Reading a minibinder interface on a bacterial Nudix hydrolase

A tyrosine on one of the target's strands makes a good landmark for this site, because it begins a run of three aromatic rings at alternating positions, with charged loops nearby. The target is a bacterial protein containing a Nudix hydrolase domain, and the binder is a 67-residue miniprotein with four helices. Every structure and outcome here comes from computational prediction, with nothing measured in a laboratory.

The target sequence: MPREASAGGVVIRESAGHWEVAVIRPHGRLLWALPKGHVDPGETPEQTASREVREETGLTVALMAPLGEIRYVYQFRGQRIFKRVHFFLFRYQEGDLGPLPGPRIEVDEVRWVPVVQLVPMLGYKGEKAVASRAMRWLRSQGLIPEAPSPAKEAGKEGA

The starting binder: MENFFDDFAQFFSPRELAEHYKAMKESPDKKAFVKELVEGHISLTDEQKEKFIKEMEEWYKKVFENQ

Co-folded model of the target and the binder:
């Protein structure tokens, strides 16, 4: 059974007393998403995620935590394919926000957004779930404050 | 939100989605093609499949045929 693997990340930075997250707008889409791409031969998913973050956002990052994966099984060209997308939490190290030079086939726009806006802002349901895991991890480490009503604010009403 | 193309697209890069579109374009039965893409996750009506096909086609035209 063929397998396809991609990897991506939630990239955070502290700026002026606030935490921000890097988001991208996929080429041709009117929604915000997490940076991600296909795992190349010889890479681990962690290495892929770091490389794809740099390619799509211009940022160099350091791993903080794994965030799990989302999965999809489908039929394509007569084959049953098992797709996984691995996600990681990264801390910003350096670089200016913007995709690296080259063909702009993957990303139309990149942006820092306040971390509290991440979950409602993302357009994909699976990525909202990943972002929620990132927020819980950050709270568990004392890096962001406890939200007063996370279920009410976590997009129960917005999606 | 009732955007079934987004529910599928979230797993793929634009380049990968372009390959899915090219395969759909070559398919003699586009609704059967869409069914195979989503069958393990959701059962779509014929109208929902037609909307999926239209959204994929409009996305591809916007991205690649404006070049």
């Amino acid at each position: 059974m063929p397998r396809e693997a991609s990897a991506g990340g939630v990239v955070i930075r502290e700026s002026a007393g606030h935490w921000e997250v890097a988001v991208i707008r996929p080429h041709g889409r009117l929604l915000w998403a997490l940076p991600k791409g296909h795992v190349d031969p010889g890479e681990t998913p962690e290495q892929t995620a770091s490389r794809e973050v740099r390619e799509e956002t211009g940022l160099t990052v350091a791993l903080m935590a794994p965030l799990g994966e989302i999965r999809y099984v489908y039929q394509f060209r007569g084959q049953r394919i098992f797709k996984r997308v691995h996600f990681f939490l990264f801390r910003y190290q350096e670089g200016d926000l913007g995709p690296l030079p080259g063909p702009r086939i993957e990303v139309d726009e990149v942006r820092w957004v306040p971390v509290v806006q991440l979950v409602p802002m993302l357009g994909y349901k699976g990525e909202k779930a990943v972002a929620s895991r990132a927020m819980r991890w950050l709270r568990s480490q004392g890096l962001i404050p406890e939200a007063p009503s996370p279920a009410k604010e976590a997009g129960k009403e917005g999606a | 939100m009732e955007n079934f193309f987004d529910d599928f697209a979230q797993f793929f890069s634009p380049r990968e989605l372009a390959e899915h579109y090219k395969a759909m374009k070559e398919s003699p039965d586009k609704k059967a093609f869409v069914k195979e893409l989503v069958e393990g996750h959701i059962s779509l009506t014929d109208e929902q499949k037609e909307k999926f096909i239209k959204e994929m086609e409009e996305w591809y035209k916007k991205v690649f045929e404006n070049q």

Our landmark is the target's Y72, followed by Y74 and F76. In the starting model, the binder's first helix lies against Y72 and reaches the target's R29, K36, Y124 and K125. The second and third helices meet Y74 and F76, and the fourth rests by the loop holding H27 and G28. Each step makes two substitutions in the current lead, the best design so far, which to begin with is the starting binder.

Step 1. We change Q to G at position 10 and P to I at position 14, and the result is probably a looser binder than the current lead. In helix 1, the binder's Q10 lies against the target's Y124 and hydrogen-bonds to the backbone of G126. Glycine loses both contacts, keeping only the backbone hydrogen bond to K36, and it tends to destabilize helices too. In helix 2, I14 keeps proline's contact with the target's E106 and adds H27. The missing glutamine side chain is the likelier cost, though the pair cannot be separated.

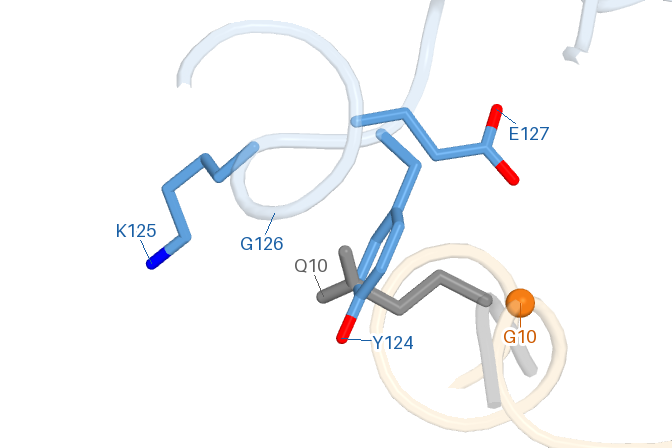
Q to G at position 10, with the old side chain in gray, the new residue in orange, and the target's Y124, K125, G126 and E127 in blue. Dashes in these pictures mark polar contacts in a single prediction; the text follows the consensus of the predictions, so the two can differ.

Step 2. Once we substitute Q to E at position 10 and W to L at position 59, the predicted interaction is severely undermined. Glutamate retains all of glutamine's contacts, though it adds a charge. In helix 4, the binder's W59 rests on the target's G28, whereas the smaller leucine only grazes G28 and R29, and the binder's V63 loses the target's H27. A broad ring may cover a glycine-containing loop better than leucine can, but the new charge could also contribute.

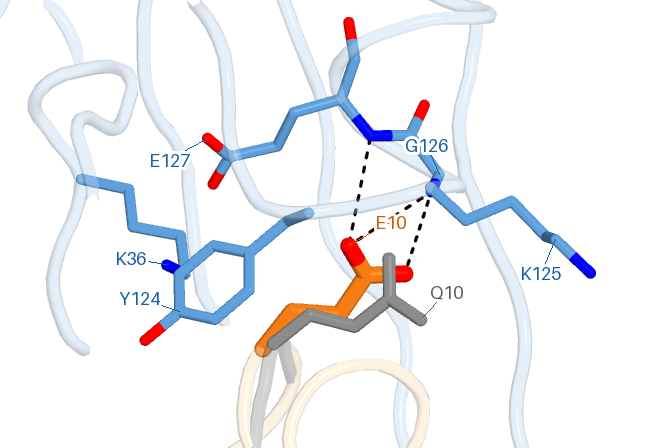
Q to E at position 10, shown with the target's K36, Y124, K125, G126 and E127.

Step 3. The variant with F to W at position 8 and E to D at position 16, set against the current lead, is predicted to be a much weaker binder. It cannot be placed reliably on the target, so we have only the old contacts to reason from. The binder's F8, in helix 1, leans on the target's Y72, and its E16, in helix 2, forms a salt bridge with K83. Tryptophan may be too bulky, or aspartate too short, and this pair does not tell us which.

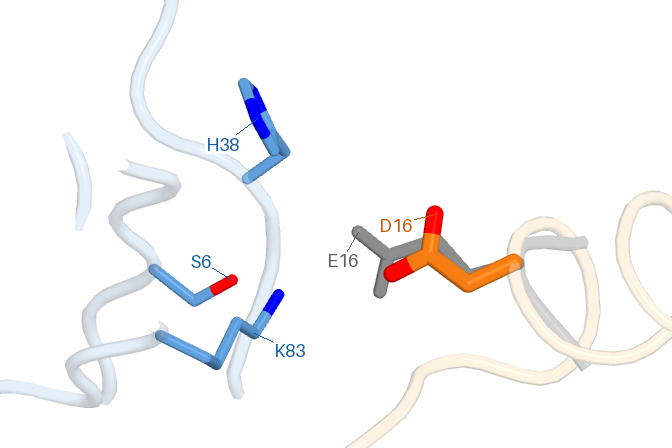
E to D at position 16, shown with the target's S6, H38 and K83.

Step 4. Next come F to M at position 8 and P to V at position 14, which probably leave binding far looser. Again no dependable arrangement emerges. Methionine trades the flat ring against the target's Y72 for a flexible chain. Valine replaces the proline beside the target's E106, near the start of helix 2, where a rigid proline may help set the turn between helices.

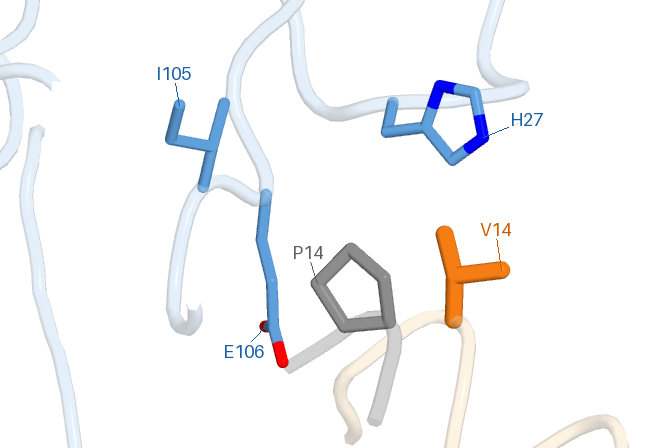
P to V at position 14, shown with the target's H27, I105 and E106.

Step 5. With D to Y at position 7 and K to A at position 62, the modelled interaction is badly undermined, and the binder's placement becomes uncertain. Its D7, in helix 1, makes a salt bridge with the target's K125, which a bulky, neutral tyrosine cannot reproduce. Its K62, in helix 4, only brushes the target's G28 and L30. That points toward position 7, although the lysine might matter to the binder's own fold.

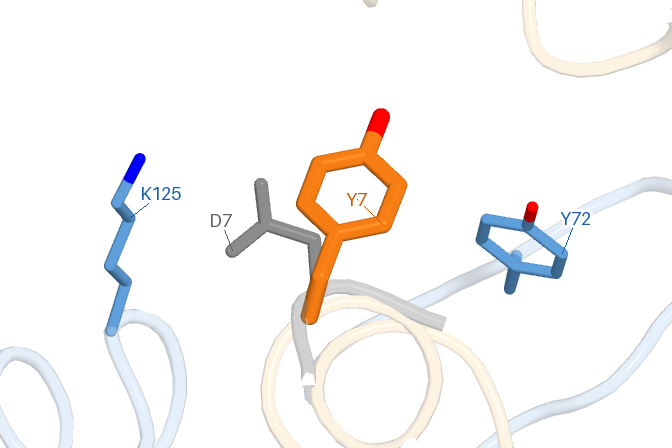
D to Y at position 7, laid onto the earlier design's pose beside the target's Y72 and K125.

Step 6. The variant carrying D to N at position 6 and A to L at position 9 is expected to bind much more weakly than the current lead. Both sit in helix 1, and the prediction settles on no trustworthy complex. The binder's D6 pairs with the target's R29 and lies against Y124, and asparagine keeps its shape while giving up its charge. The binder's A9 only skims Y124, so leucine may be asking for room that is not there.

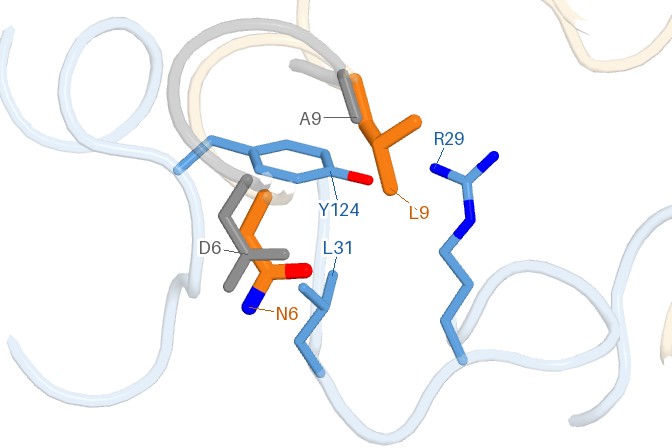
D to N at position 6 and A to L at position 9, shown with the target's R29, L31 and Y124.

Step 7. Now take E to R at position 16 and E to R at position 36: binding is probably far looser, with no reliable pose to inspect. The binder's E16 sits between the target's E4, which should repel it, and K83, which attracts it. Arginine reverses both relationships and needs more space. The binder's E36, in helix 3, touches the target's Q75 and shares a backbone hydrogen bond with it. Two more positive charges may simply be unwelcome on a surface rich in lysine and arginine.

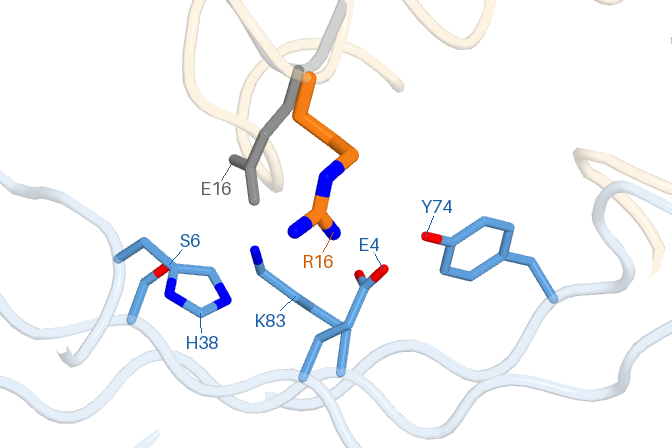
E to R at position 16, laid onto the earlier design's pose among the target's E4, S6, H38, Y74 and K83.

Step 8. Once A to K at position 9 and P to M at position 14 are made, the computed interaction is greatly undermined, and the binder finds no convincing seat. Lysine puts a long, positive chain where alanine just reached the target's Y124, in the neighborhood of R29. Methionine removes the proline next to E106. All three replacements of that proline have accompanied a decline, though each has come with another substitution.

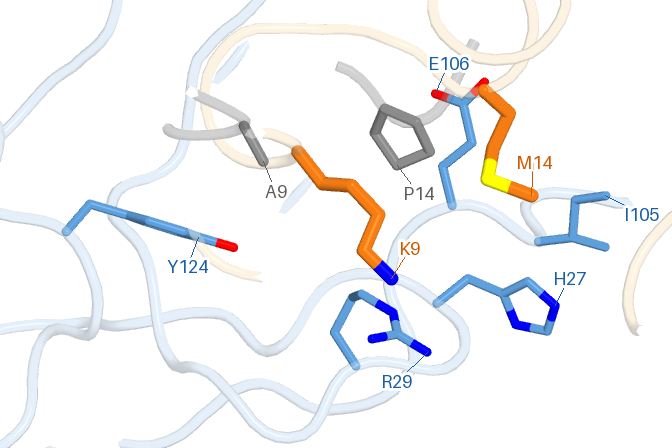
P to M at position 14 and A to K at position 9, shown with the target's H27, R29, I105, E106 and Y124.

Step 9. The variant with F to H at position 11 and E to D at position 19 is a weaker predicted binder than the current lead. The binder's F11, in helix 1, spreads across the target's I70, R71 and Y72. Of these, the smaller and more polar histidine keeps only Y72, while its backbone gains a hydrogen bond to K83. In helix 2, shortening E19 loses the salt bridge to the target's R77 and leaves a faint touch on F76. Elsewhere, the binder's E36 and L37 lose backbone hydrogen bonds to the target. Both substitutions give something up, so either could be responsible.

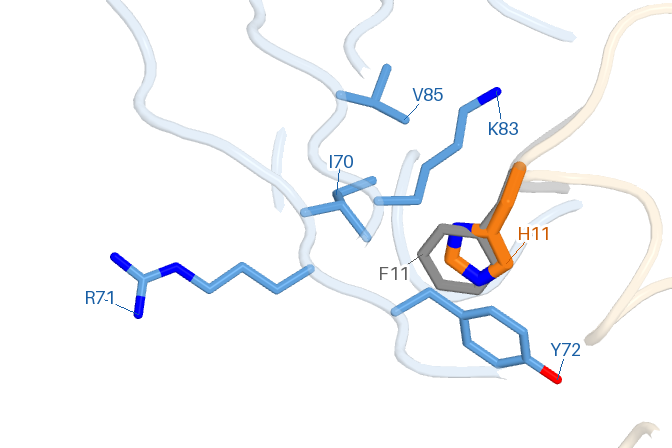
F to H at position 11, shown with the target's I70, R71, Y72, K83 and V85.

Step 10. We change H to F at position 20 and V to T at position 63, and the binder is probably tighter than the current lead. Position 20, in helix 2, faces the target's Y74 and F76 both before and after. Phenylalanine offers those rings a fully nonpolar partner, which is plausibly easier to bury than histidine. In helix 4, T63 keeps valine's contact with the target's H27 and adds G28. The credit cannot be divided, and both substitutions go forward in the new lead.

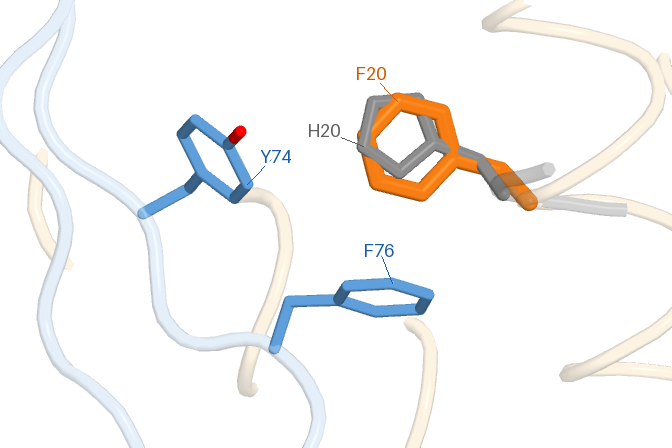
H to F at position 20, shown with the target's Y74 and F76.

Step 11. With E to D at position 16 and K to I at position 49, the predicted interaction is strengthened. The binder's D16 gives up the salt bridge to the target's K83 and remains near E4, but now touches and hydrogen-bonds to H38. The binder's F11 gains contact with K83, and L37 takes over from E36 in the backbone bond to Q75, losing its bond to Y72 and gaining contact with F76. Position 49, in helix 4, has no consistent target contact as either residue, so any effect there is presumably indirect. Both substitutions join the current lead. Notice that aspartate also appeared in step 3, which now casts suspicion on the tryptophan at position 8, though the surrounding sequence differs.

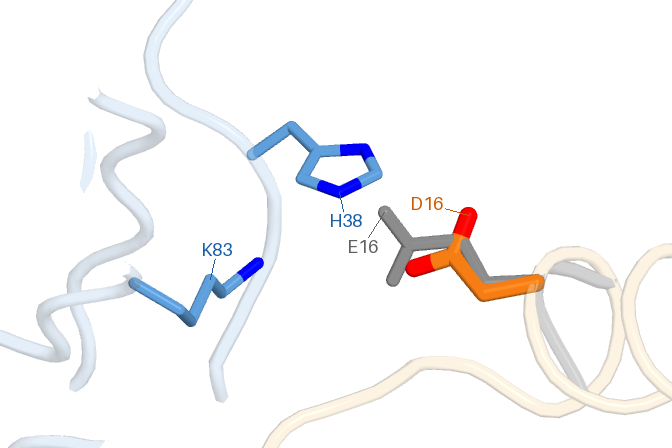
E to D at position 16, shown with the target's H38 and K83.

Step 12. The variant with F to W at position 5 and R to Q at position 15, set against the current lead, is modelled as a far weaker binder. In helix 1, the binder's F5 rests on the target's R29. In helix 2, its R15 now lies against the target's R104 despite their like charges. Neither replacement holds a lasting contact, and the whole binder shifts. Its F8 leaves Y72, and its Q10 loses the bond to G126 and bonds differently to K36. A few new contacts form but apparently do not compensate.

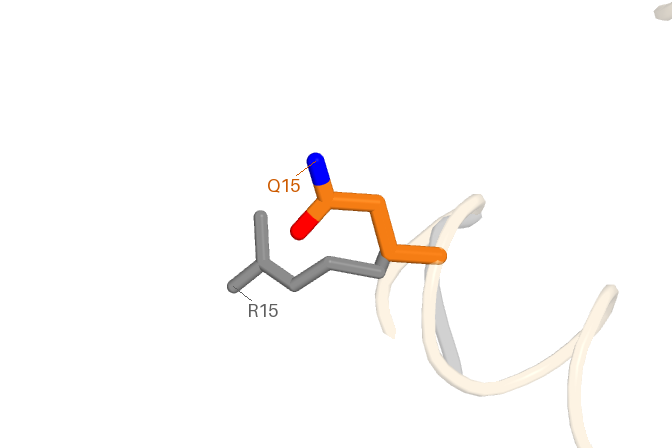
R to Q at position 15, with the old binder laid onto the new pose and no target residue near enough to draw.

Step 13. Here we try D to S at position 7 and V to L at position 38, and binding is probably far looser, with no credible placement. In the current lead, the binder's D7 only grazes the target's Y72 and K125, and its V38, in helix 3, only grazes Y72 and V73. Such light contacts do not explain so large a loss. Lost negative charge or disturbed packing within the binder are possibilities.

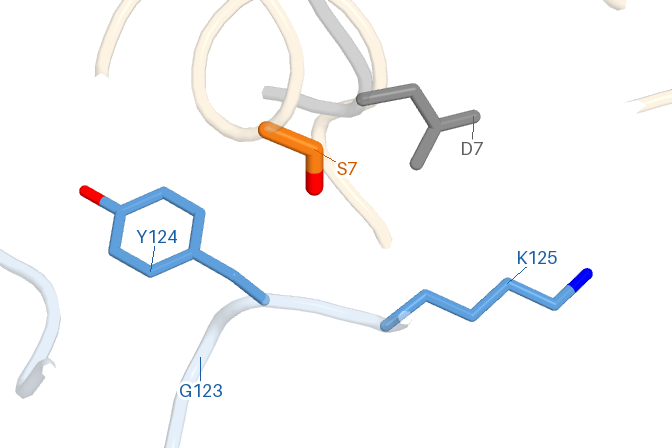
D to S at position 7, shown with the target's G123, Y124 and K125.

Step 14. Once D to Q at position 16 and G to V at position 40 are in place, the expected interaction is sharply undermined. Glutamine replaces the repulsion from the target's E4 with a hydrogen bond, but loses H38. In helix 3, the binder's G40 sits just within reach of the target's V73, Q75 and R80, whereas valine brushes Y72 and V73. On either side of it, E39 loses its hydrogen bond to Q75 and H41 its backbone bond to V73, which suggests that valine pushes the helix off the strand. Relieving one repulsion need not improve the interface as a whole.

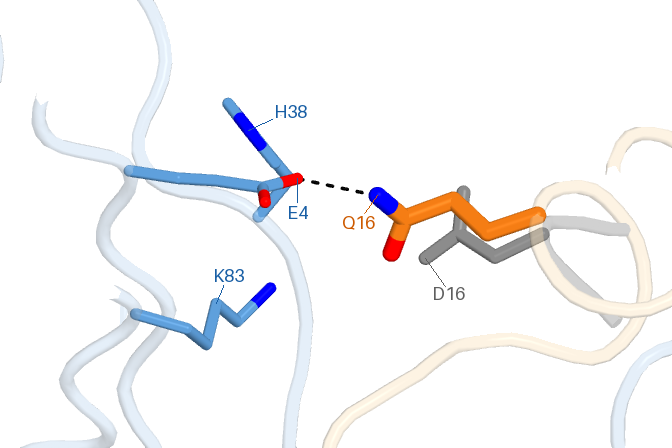
D to Q at position 16, shown with the target's E4, H38 and K83.

Step 15. The variant with F to H at position 8 and F to M at position 20 is predicted to bind much more weakly than the current lead. The binder's H8 no longer holds the target's Y72, and M20 keeps F76 but loses Y74. Both substitutions pull back from the aromatic run. At position 8, a larger ring, a flexible chain and a polar ring have now each accompanied a large drop, which suggests a close fit for phenylalanine.

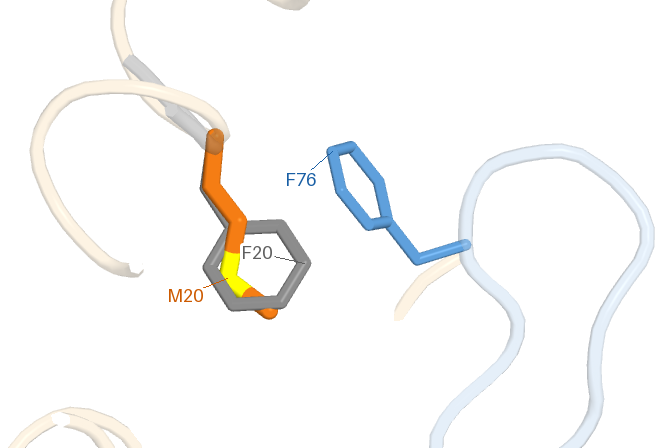
F to M at position 20, with the old binder laid onto the new pose beside the target's F76.

Step 16. We substitute L to N at position 37 and H to K at position 41, and the binder is probably far looser, with its position left unresolved. In helix 3, the binder's L37 lies against the target's F76 and its H41 against Y72, while their backbones bond to Q75 and V73 respectively. The new residues could in principle make the same backbone bonds. But a polar asparagine and a charged lysine are poorer covers for those rings, and may fail to hold the backbone in place.

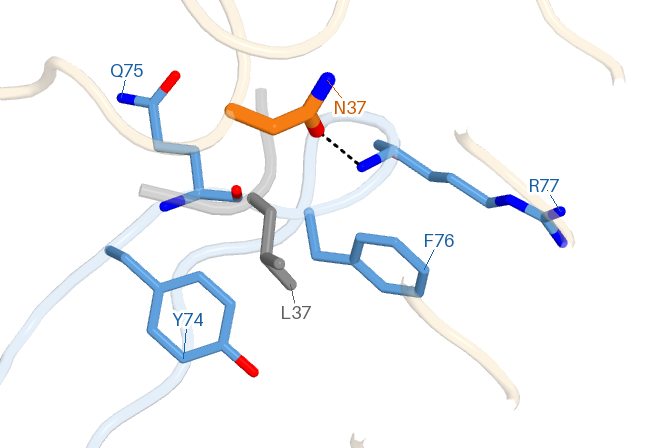
L to N at position 37, shown with the target's Y74, Q75, F76 and R77.

Step 17. With F to K at position 11 and F to L at position 20, the modelled interaction is heavily undermined, and no believable complex is found. In the current lead, the binder's F11 nestles among the target's I70, R71, Y72, K83 and V85. Lysine would bring a positive charge into a partly greasy patch already bordered by two. Leucine at position 20 stays nonpolar but offers no ring to Y74 and F76. Either could account for the loss.

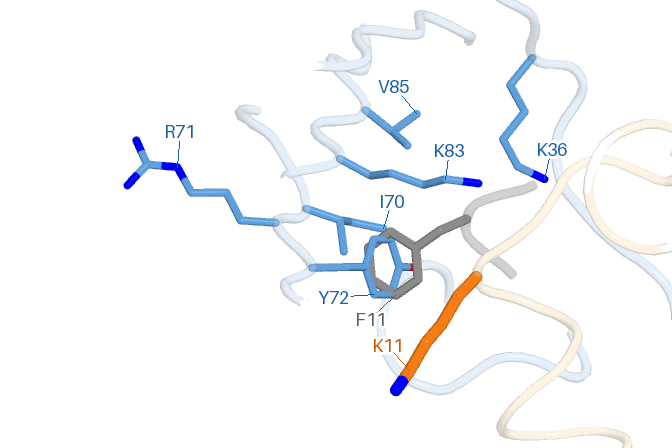
F to K at position 11, shown with the target's K36, I70, R71, Y72, K83 and V85.

The best design overall is the lead from step 11. It carries E to D at position 16, H to F at position 20, K to I at position 49 and V to T at position 63. Its interface is modelled with confidence, and it is predicted to bind far better than the starting design.

The final binder: MENFFDDFAQFFSPRDLAEFYKAMKESPDKKAFVKELVEGHISLTDEQIEKFIKEMEEWYKKTFENQ

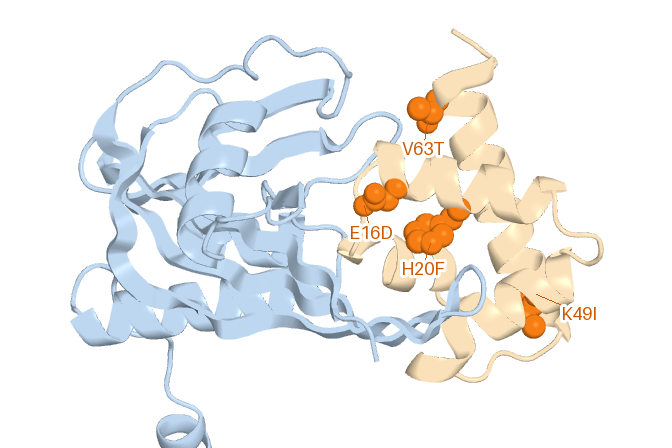
The whole final complex, with the target in pale blue, the binder in pale orange, and the side chains that differ from the start as orange spheres.

So what does this target want? Since substitutions always came in pairs, each preference is an inference. Above all, the predictions favor a well-fitted cover for the target's Y72, Y74 and F76. On the binder, that means phenylalanine at positions 8, 11 and 20, supported by F12 and F33, with L37 and H41 holding helix 3 where its backbone can bond to the target's strand.

Around that core, the predictions favor the binder's D6 by the target's R29, Q10 by Y124 and G126, and a short acid at position 16 by H38. They also favor keeping the binder's F5, D7 and P14, leaving positions 9 and 40 small, and placing W59 and T63 against the loop at the target's H27 and G28. They argue against swapping the central phenylalanines for polar, flexible or larger side chains, stripping acids from helix 1, and adding positive charge near the target's lysines and arginines.